# A helical minibinder against a bacterial DUF3848 protein

The starting design was a 70-residue minibinder that laid two helices across a helical face of the target, a bacterial DUF3848 domain-containing protein. All structures and binding effects here are model predictions, and experiments might show otherwise.

Target sequence: MTAEEIYSQLYERMLAEQEKYREWLLTQSPEEVLNHCYEYAMREDILMVFESSEIDEKHARVLLEKGVTLADIYDDFIDLETDHMQDIRDTIGDRADKIIREAEKGGR

Starting design: GPPPPSAAELKAMIARAQERLEVLEQLLEILESSPNAGSPKIREGIFFLKRVIRRVMDRLAELIEELKQQ

Co-folded model of the target and the binder:
Amino acid sequence: MTAEEIYSQLYERMLAEQEKYREWLLTQSPEEVLNHCYEYAMREDILMVFESSEIDEKHARVLLEKGVTLADIYDDFIDLETDHMQDIRDTIGDRADKIIREAEKGGR
Amino acid sequence: GPPPPSAAELKAMIARAQERLEVLEQLLEILESSPNAGSPKIREGIFFLKRVIRRVMDRLAELIEELKQQ
């Protein structure tokens, strides 16, 4: 398969999945919409990445061949997000370390 | 890097962004029409969806501008 065929097939499969999710969500109660609107929006953002040709061709080929779904990518994304408290702690530490390093080098 | 998108590709991207915007606006209407629309949780969802809509509108404007420069 050419790179163009791989990207096209992968995107079309992801789009079809998302179209079903859109239809399902649009029929739900306000409470269900509230519970799922974040996931809907993130799935749309993920879909837009597949719309672009910026994914490495080798990665796109593997994702297509293994039948990876939009839901699979979203699950991986949300697992990364559950580590955000560690990212916060790291950010705080990085700023403090920068201040300490600058103070230790002193003036000149 | 990859070549810039063609005019046809840009038109397709614009159409898809418009479809995404339409769905987001329908979801927003569902929340705003709720009897509980004043509740803090639904208001947070309304705020969230409005932020997403703004982001999609900004992207749509960028795509339209890029098409005009073709």

The binder's first helix ran from an acidic patch (target Glu44, Asp45 and Glu51) to a nonpolar one (target Leu26, Pro30, Val33 and Tyr40). Its second helix covered target Cys37, Tyr38 and Ala41 and reached Met48. Each variant was made from the working design, the best so far, and compared with it. Mutations always refer to the binder.

## 1. Arg20Leu/Gln26Asn/Leu27Glu/Phe48Met

Arg20 formed salt bridges with target Glu44 and Asp45, Gln26 touched target Leu26, Leu27 filled the nonpolar patch, and Phe48 covered target Cys37, Tyr38 and Ala41. The variant was predicted to destabilize the complex severely, and no reliable pose emerged. Losing salt bridges while burying a carboxylate probably hurt, though the effects could not be separated.

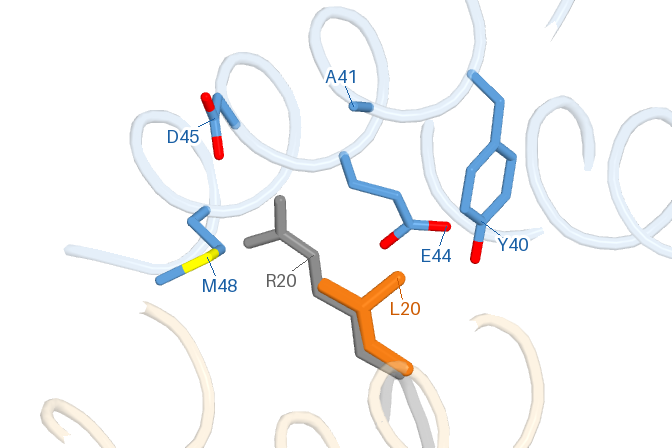
Arg20Leu, laid onto the earlier design's pose, near target Glu44, Asp45 and Met48, with the old side chain gray, the new one orange and target residues blue. Each close-up shows one of several predicted models, with close polar atoms joined by dashes; the text counts only contacts that most of the models share.

## 2. Arg20Asn/Ile30Met/Phe48Ile/Arg59Gln

Arg20 and Phe48 were changed again, along with Ile30, which lay on target Leu26, Pro30 and Val33, and Arg59, which rested on target Met48. This set was predicted to be very harmful, leaving the binder's placement uncertain. Asparagine lacks arginine's charge and reach, and isoleucine lacks a broad ring; either loss could have mattered.

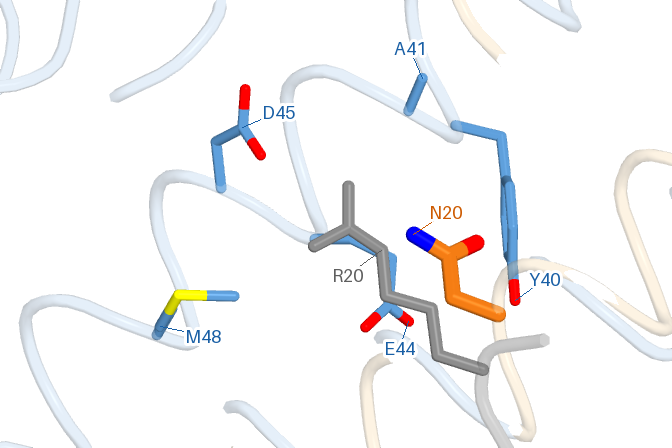
Arg20Asn beside target Glu44, Asp45 and Met48.

## 3. Gln26Trp/Leu31Glu

Gln26 leaned on target Leu26, while Leu31 packed against target Pro30, Val33 and Leu34. The prediction was strong destabilization, without a dependable pose. A charge on that greasy surface was a plausible cause, as was the tryptophan's bulk.

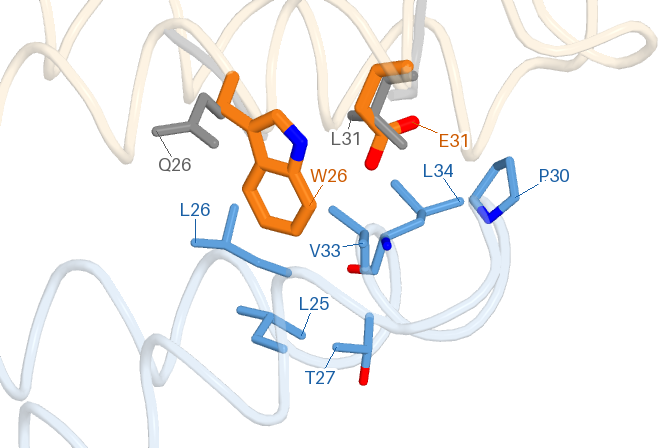
Leu31Glu and Gln26Trp, laid onto the earlier design's pose, near target Leu26, Pro30, Val33 and Leu34.

## 4. Met13Tyr/Arg16Leu/Val23Glu/Arg59Trp

Met13 touched target Glu51, and Arg16 bonded to target Tyr11 and Glu51. Val23 sat among target Arg22, Leu26 and Tyr40, with Arg59 on target Met48. Together the mutations were predicted to be highly harmful, and the binder could not be placed convincingly. Removing two arginines and adding a glutamate likely suited this acidic face poorly.

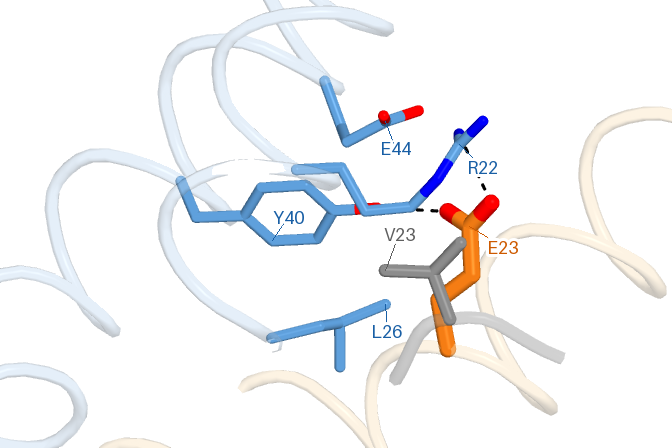
Val23Glu near target Arg22, Leu26, Tyr40 and Glu44.

## 5. Leu21Ile/Lys41Pro

Leu21 had no lasting target contact, and Lys41 only grazed target Leu34. The pair was predicted to be harmless but no help, and was not kept. Both positions stayed peripheral, which probably explains the tolerance, although binder Arg59 slipped off target Met48.

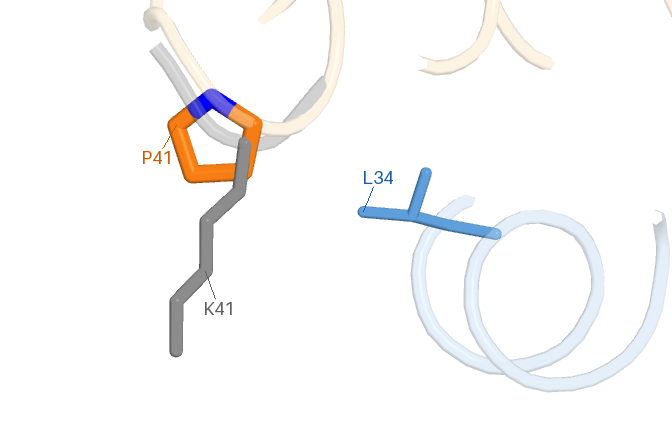
Lys41Pro beside target Leu34.

## 6. Gly45Val/Arg59Ile

Gly45 just brushed target Leu34, and Arg59 lay on target Met48. A large destabilization was predicted. Ile59 kept its contact and Val45 pressed on target Leu34 and Cys37, but binder Ile30 lost target Leu26 and binder Phe48 lost target Cys37. The valine may have wedged the surfaces apart.

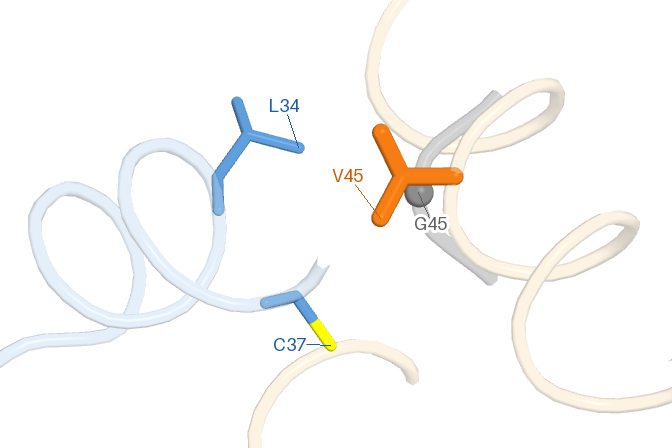
Gly45Val with target Leu34 and Cys37.

## 7. Val23Thr/Arg59Tyr

Val23 packed on target Arg22, Leu26 and Tyr40, and Arg59 on target Met48. These mutations were predicted to stabilize the complex, and the variant became the working design. Threonine, close to valine in shape, kept the packing and added a hydrogen bond to target Arg22. Tyr59 lay on target Met48, a natural partner for an aromatic ring. Either could have supplied the gain.

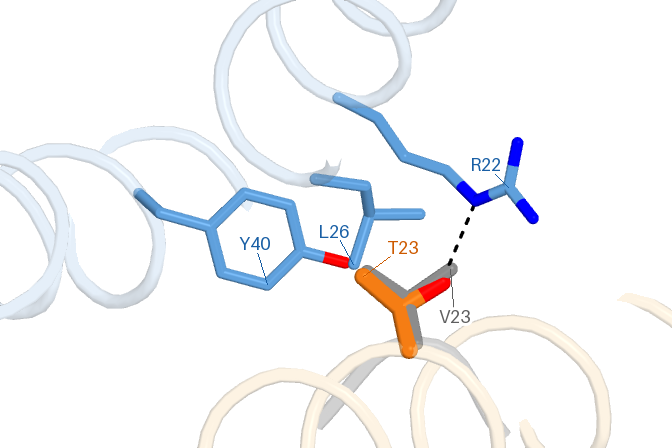
Val23Thr among target Arg22, Leu26 and Tyr40.

## 8. Phe48Leu/Arg55Leu

Phe48 spanned target Cys37, Tyr38 and Ala41, while Arg55 paired with target Asp45. Replacing both was predicted to do great harm, and no trustworthy pose remained. The second helix had given up a ring and a salt bridge, perhaps both anchors.

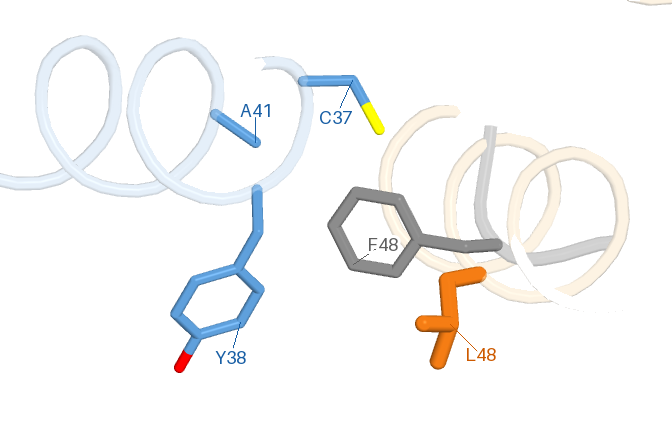
Phe48Leu near target Cys37, Tyr38 and Ala41.

## 9. Arg16Lys/Leu49Met

In the working design, Arg16 now touched target Leu15 and paired with target Glu44; Leu49 sat on target Cys37. The variant was predicted to destabilize the complex. Lys16 switched to target Glu19, Met49 stayed on target Cys37, and binder Thr23 lost target Leu26. Preserving charge and hydrophobicity was apparently not enough.

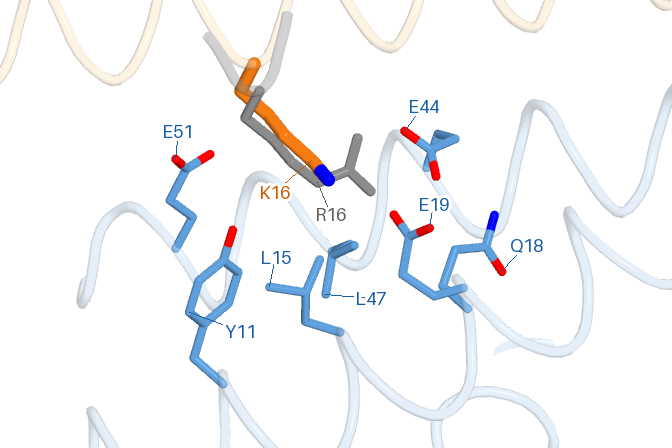
Arg16Lys near target Leu15, Glu19 and Glu44.

## 10. Gly45Asn

Gly45 made only glancing contact with target Leu34. This lone mutation was predicted to be very harmful. Asn45 packed on target Leu34 and Cys37, while binder Ile30 lost target Leu26, and binder Leu31 and Ser34 left target Pro30. As with valine, a side chain here seemed to pry the first helix loose, despite new contacts elsewhere.

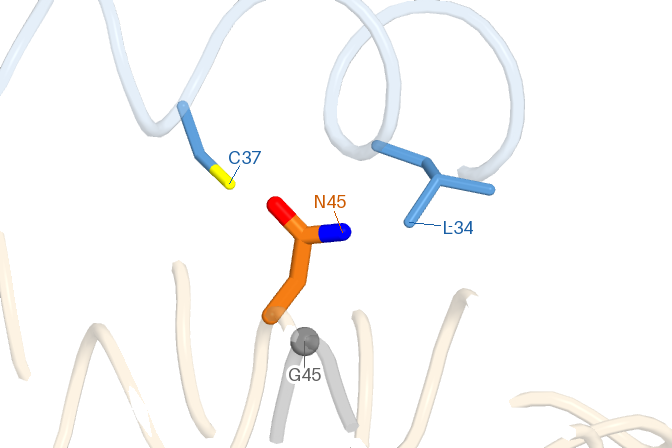
Gly45Asn with target Leu34 and Cys37.

## 11. Leu49Ser

Leu49 rested on target Cys37. Serine was predicted to destabilize the complex sharply, leaving no credible pose. A small polar residue probably left a hole at the interface, and may also have loosened packing between the binder's helices.

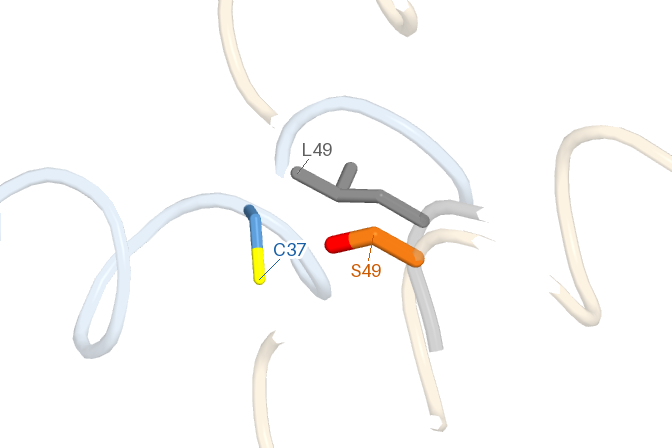
Leu49Ser beside target Cys37.

## 12. Glu19Tyr/Leu31Ala/Leu49Phe/Tyr59Lys

Binder Glu19 lay near the like charge of target Glu19. Leu31 covered target Pro30, Val33 and Leu34, Leu49 touched target Cys37, and Tyr59 touched target Met48. The combination was predicted to be harmful. Tyr19 hydrogen-bonded to target Glu19 and Arg22, and Phe49 extended to target Val33 and Leu34. However, Ala31 retained only target Leu34, and Lys59 scarcely reached target Met48. Those losses may have outweighed the additions.

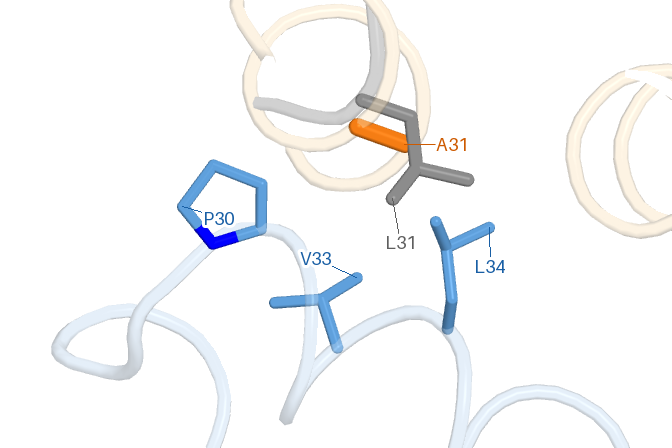
Leu31Ala near target Pro30, Val33 and Leu34.

## 13. Gln26Trp/Tyr59Met

Gln26 lay against target Leu26, and Tyr59 against target Met48. Marked destabilization was predicted. Both replacements kept those partners, but binder Thr23 and Ile30 came off target Leu26. The tryptophan possibly displaced its neighbours, though losing the tyrosine could also have contributed.

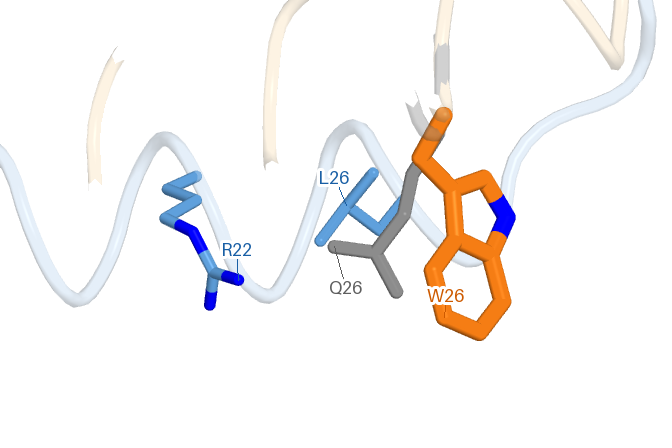
Gln26Trp beside target Arg22 and Leu26.

## 14. Lys41Pro

Lys41, now mutated alone, skimmed target Leu34. The predicted effect was neutral, and the working design stood. Proline likewise made little contact, and it is often tolerated near the start of a helix. Binder Arg20 lost its salt bridge to target Glu44, without evident cost.

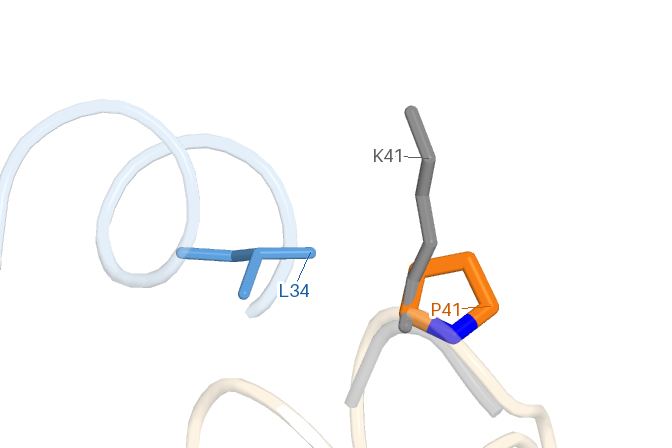
Lys41Pro next to target Leu34.

## 15. Leu31Ala

Leu31 bridged target Pro30, Val33 and Leu34. Shortening it was predicted to be harmful. Ala31 reached only target Leu34, which binder Ile42 now also packed against. The patch seemed to need leucine's reach, so this mutation may account for some of the loss in variant 12.

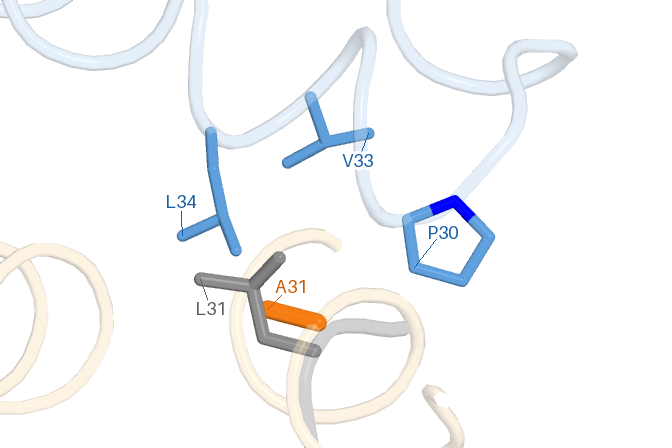
Leu31Ala facing target Pro30, Val33 and Leu34.

## 16. Ile42Phe

Ile42 hardly touched target Leu34. Phenylalanine was predicted to be helpful and was carried forward. Its ring packed on target Pro30, Glu31 and Leu34, although binder Thr23 lost target Leu26. Unlike position 45, this site apparently had room for a large side chain to cover more surface.

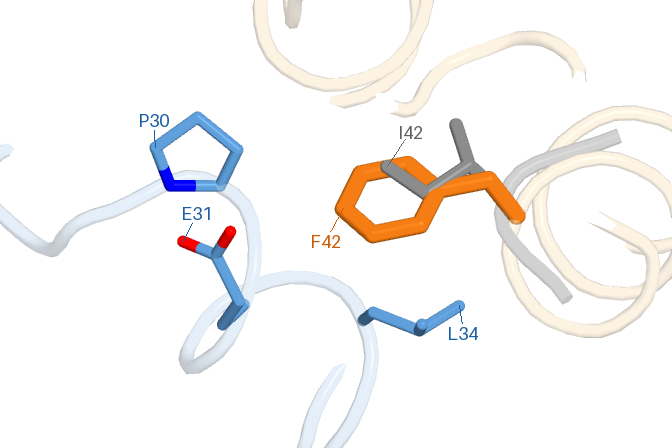
Ile42Phe with target Pro30, Glu31 and Leu34.

## 17. Pro5Phe/Glu9Lys/Leu24Phe/Leu27Phe

Neither Pro5 nor Glu9 held a steady target contact. Leu24 touched target Tyr40, and Leu27 sat among target Leu25, Leu26, Val33 and Tyr40. The set was predicted to stabilize the complex and was kept. Phe5 reached target Ser52, and Lys9 hydrogen-bonded to the backbone of target Glu51. Phe24 spread across target Tyr40, Ala41 and Glu44, while Phe27 retained leucine's partners. Binder Ile30 lost target Leu26 and binder Val52 lost target Ala41, but broader coverage and a more favorable charge plausibly compensated. No mutation could be credited individually.

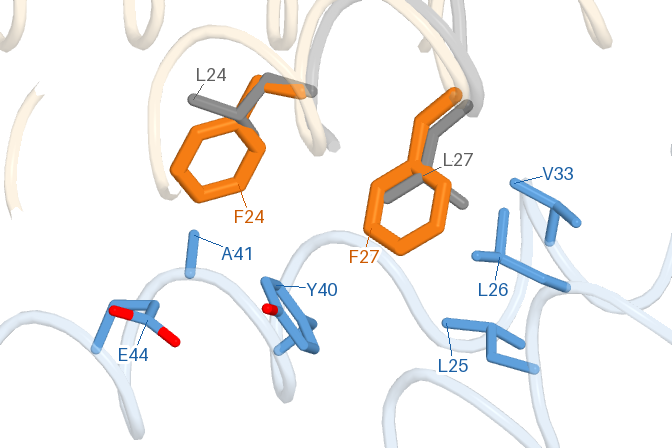
Leu27Phe and Leu24Phe near target Leu25, Leu26, Val33, Tyr40, Ala41 and Glu44.

## What the target wants from a binder

The best design overall was variant 17, which combined Pro5Phe/Glu9Lys/Val23Thr/Leu24Phe/Leu27Phe/Ile42Phe/Arg59Tyr. It was predicted to form a much more stable complex than the start, with a confidently modelled interface.

Final design: GPPPFSAAKLKAMIARAQERLETFEQFLEILESSPNAGSPKFREGIFFLKRVIRRVMDYLAELIEELKQQ

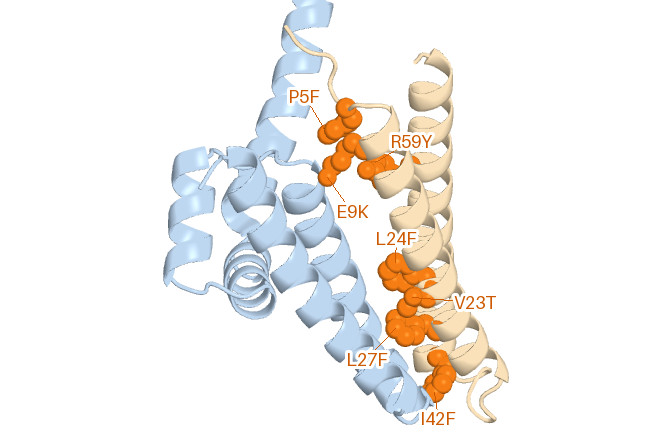
The whole final complex, with the target pale blue, the binder pale orange and side chains that differ from the start as orange spheres.

The predictions favored substantial hydrophobic side chains along the target's surface from Leu25 to Ala41. Single mutations supported binder Leu31, Phe42 and Leu49, while Phe24, Phe27 and Phe48 were supported only through combinations. Facing target Glu44 and Asp45, the favored designs kept arginines at binder positions 16, 20 and 55. Binder Thr23 beside target Arg22 and Tyr59 on target Met48 were favored as a pair, and binder position 41 tolerated proline.

The predictions argued against shrinking binder Leu31 or Leu49 and, less directly, against acidic residues at 23, 27 or 31 and tryptophan at 26. They favored leaving Gly45 alone: added bulk seemed to help where it covered open surface, and to hurt where the helices already lay close.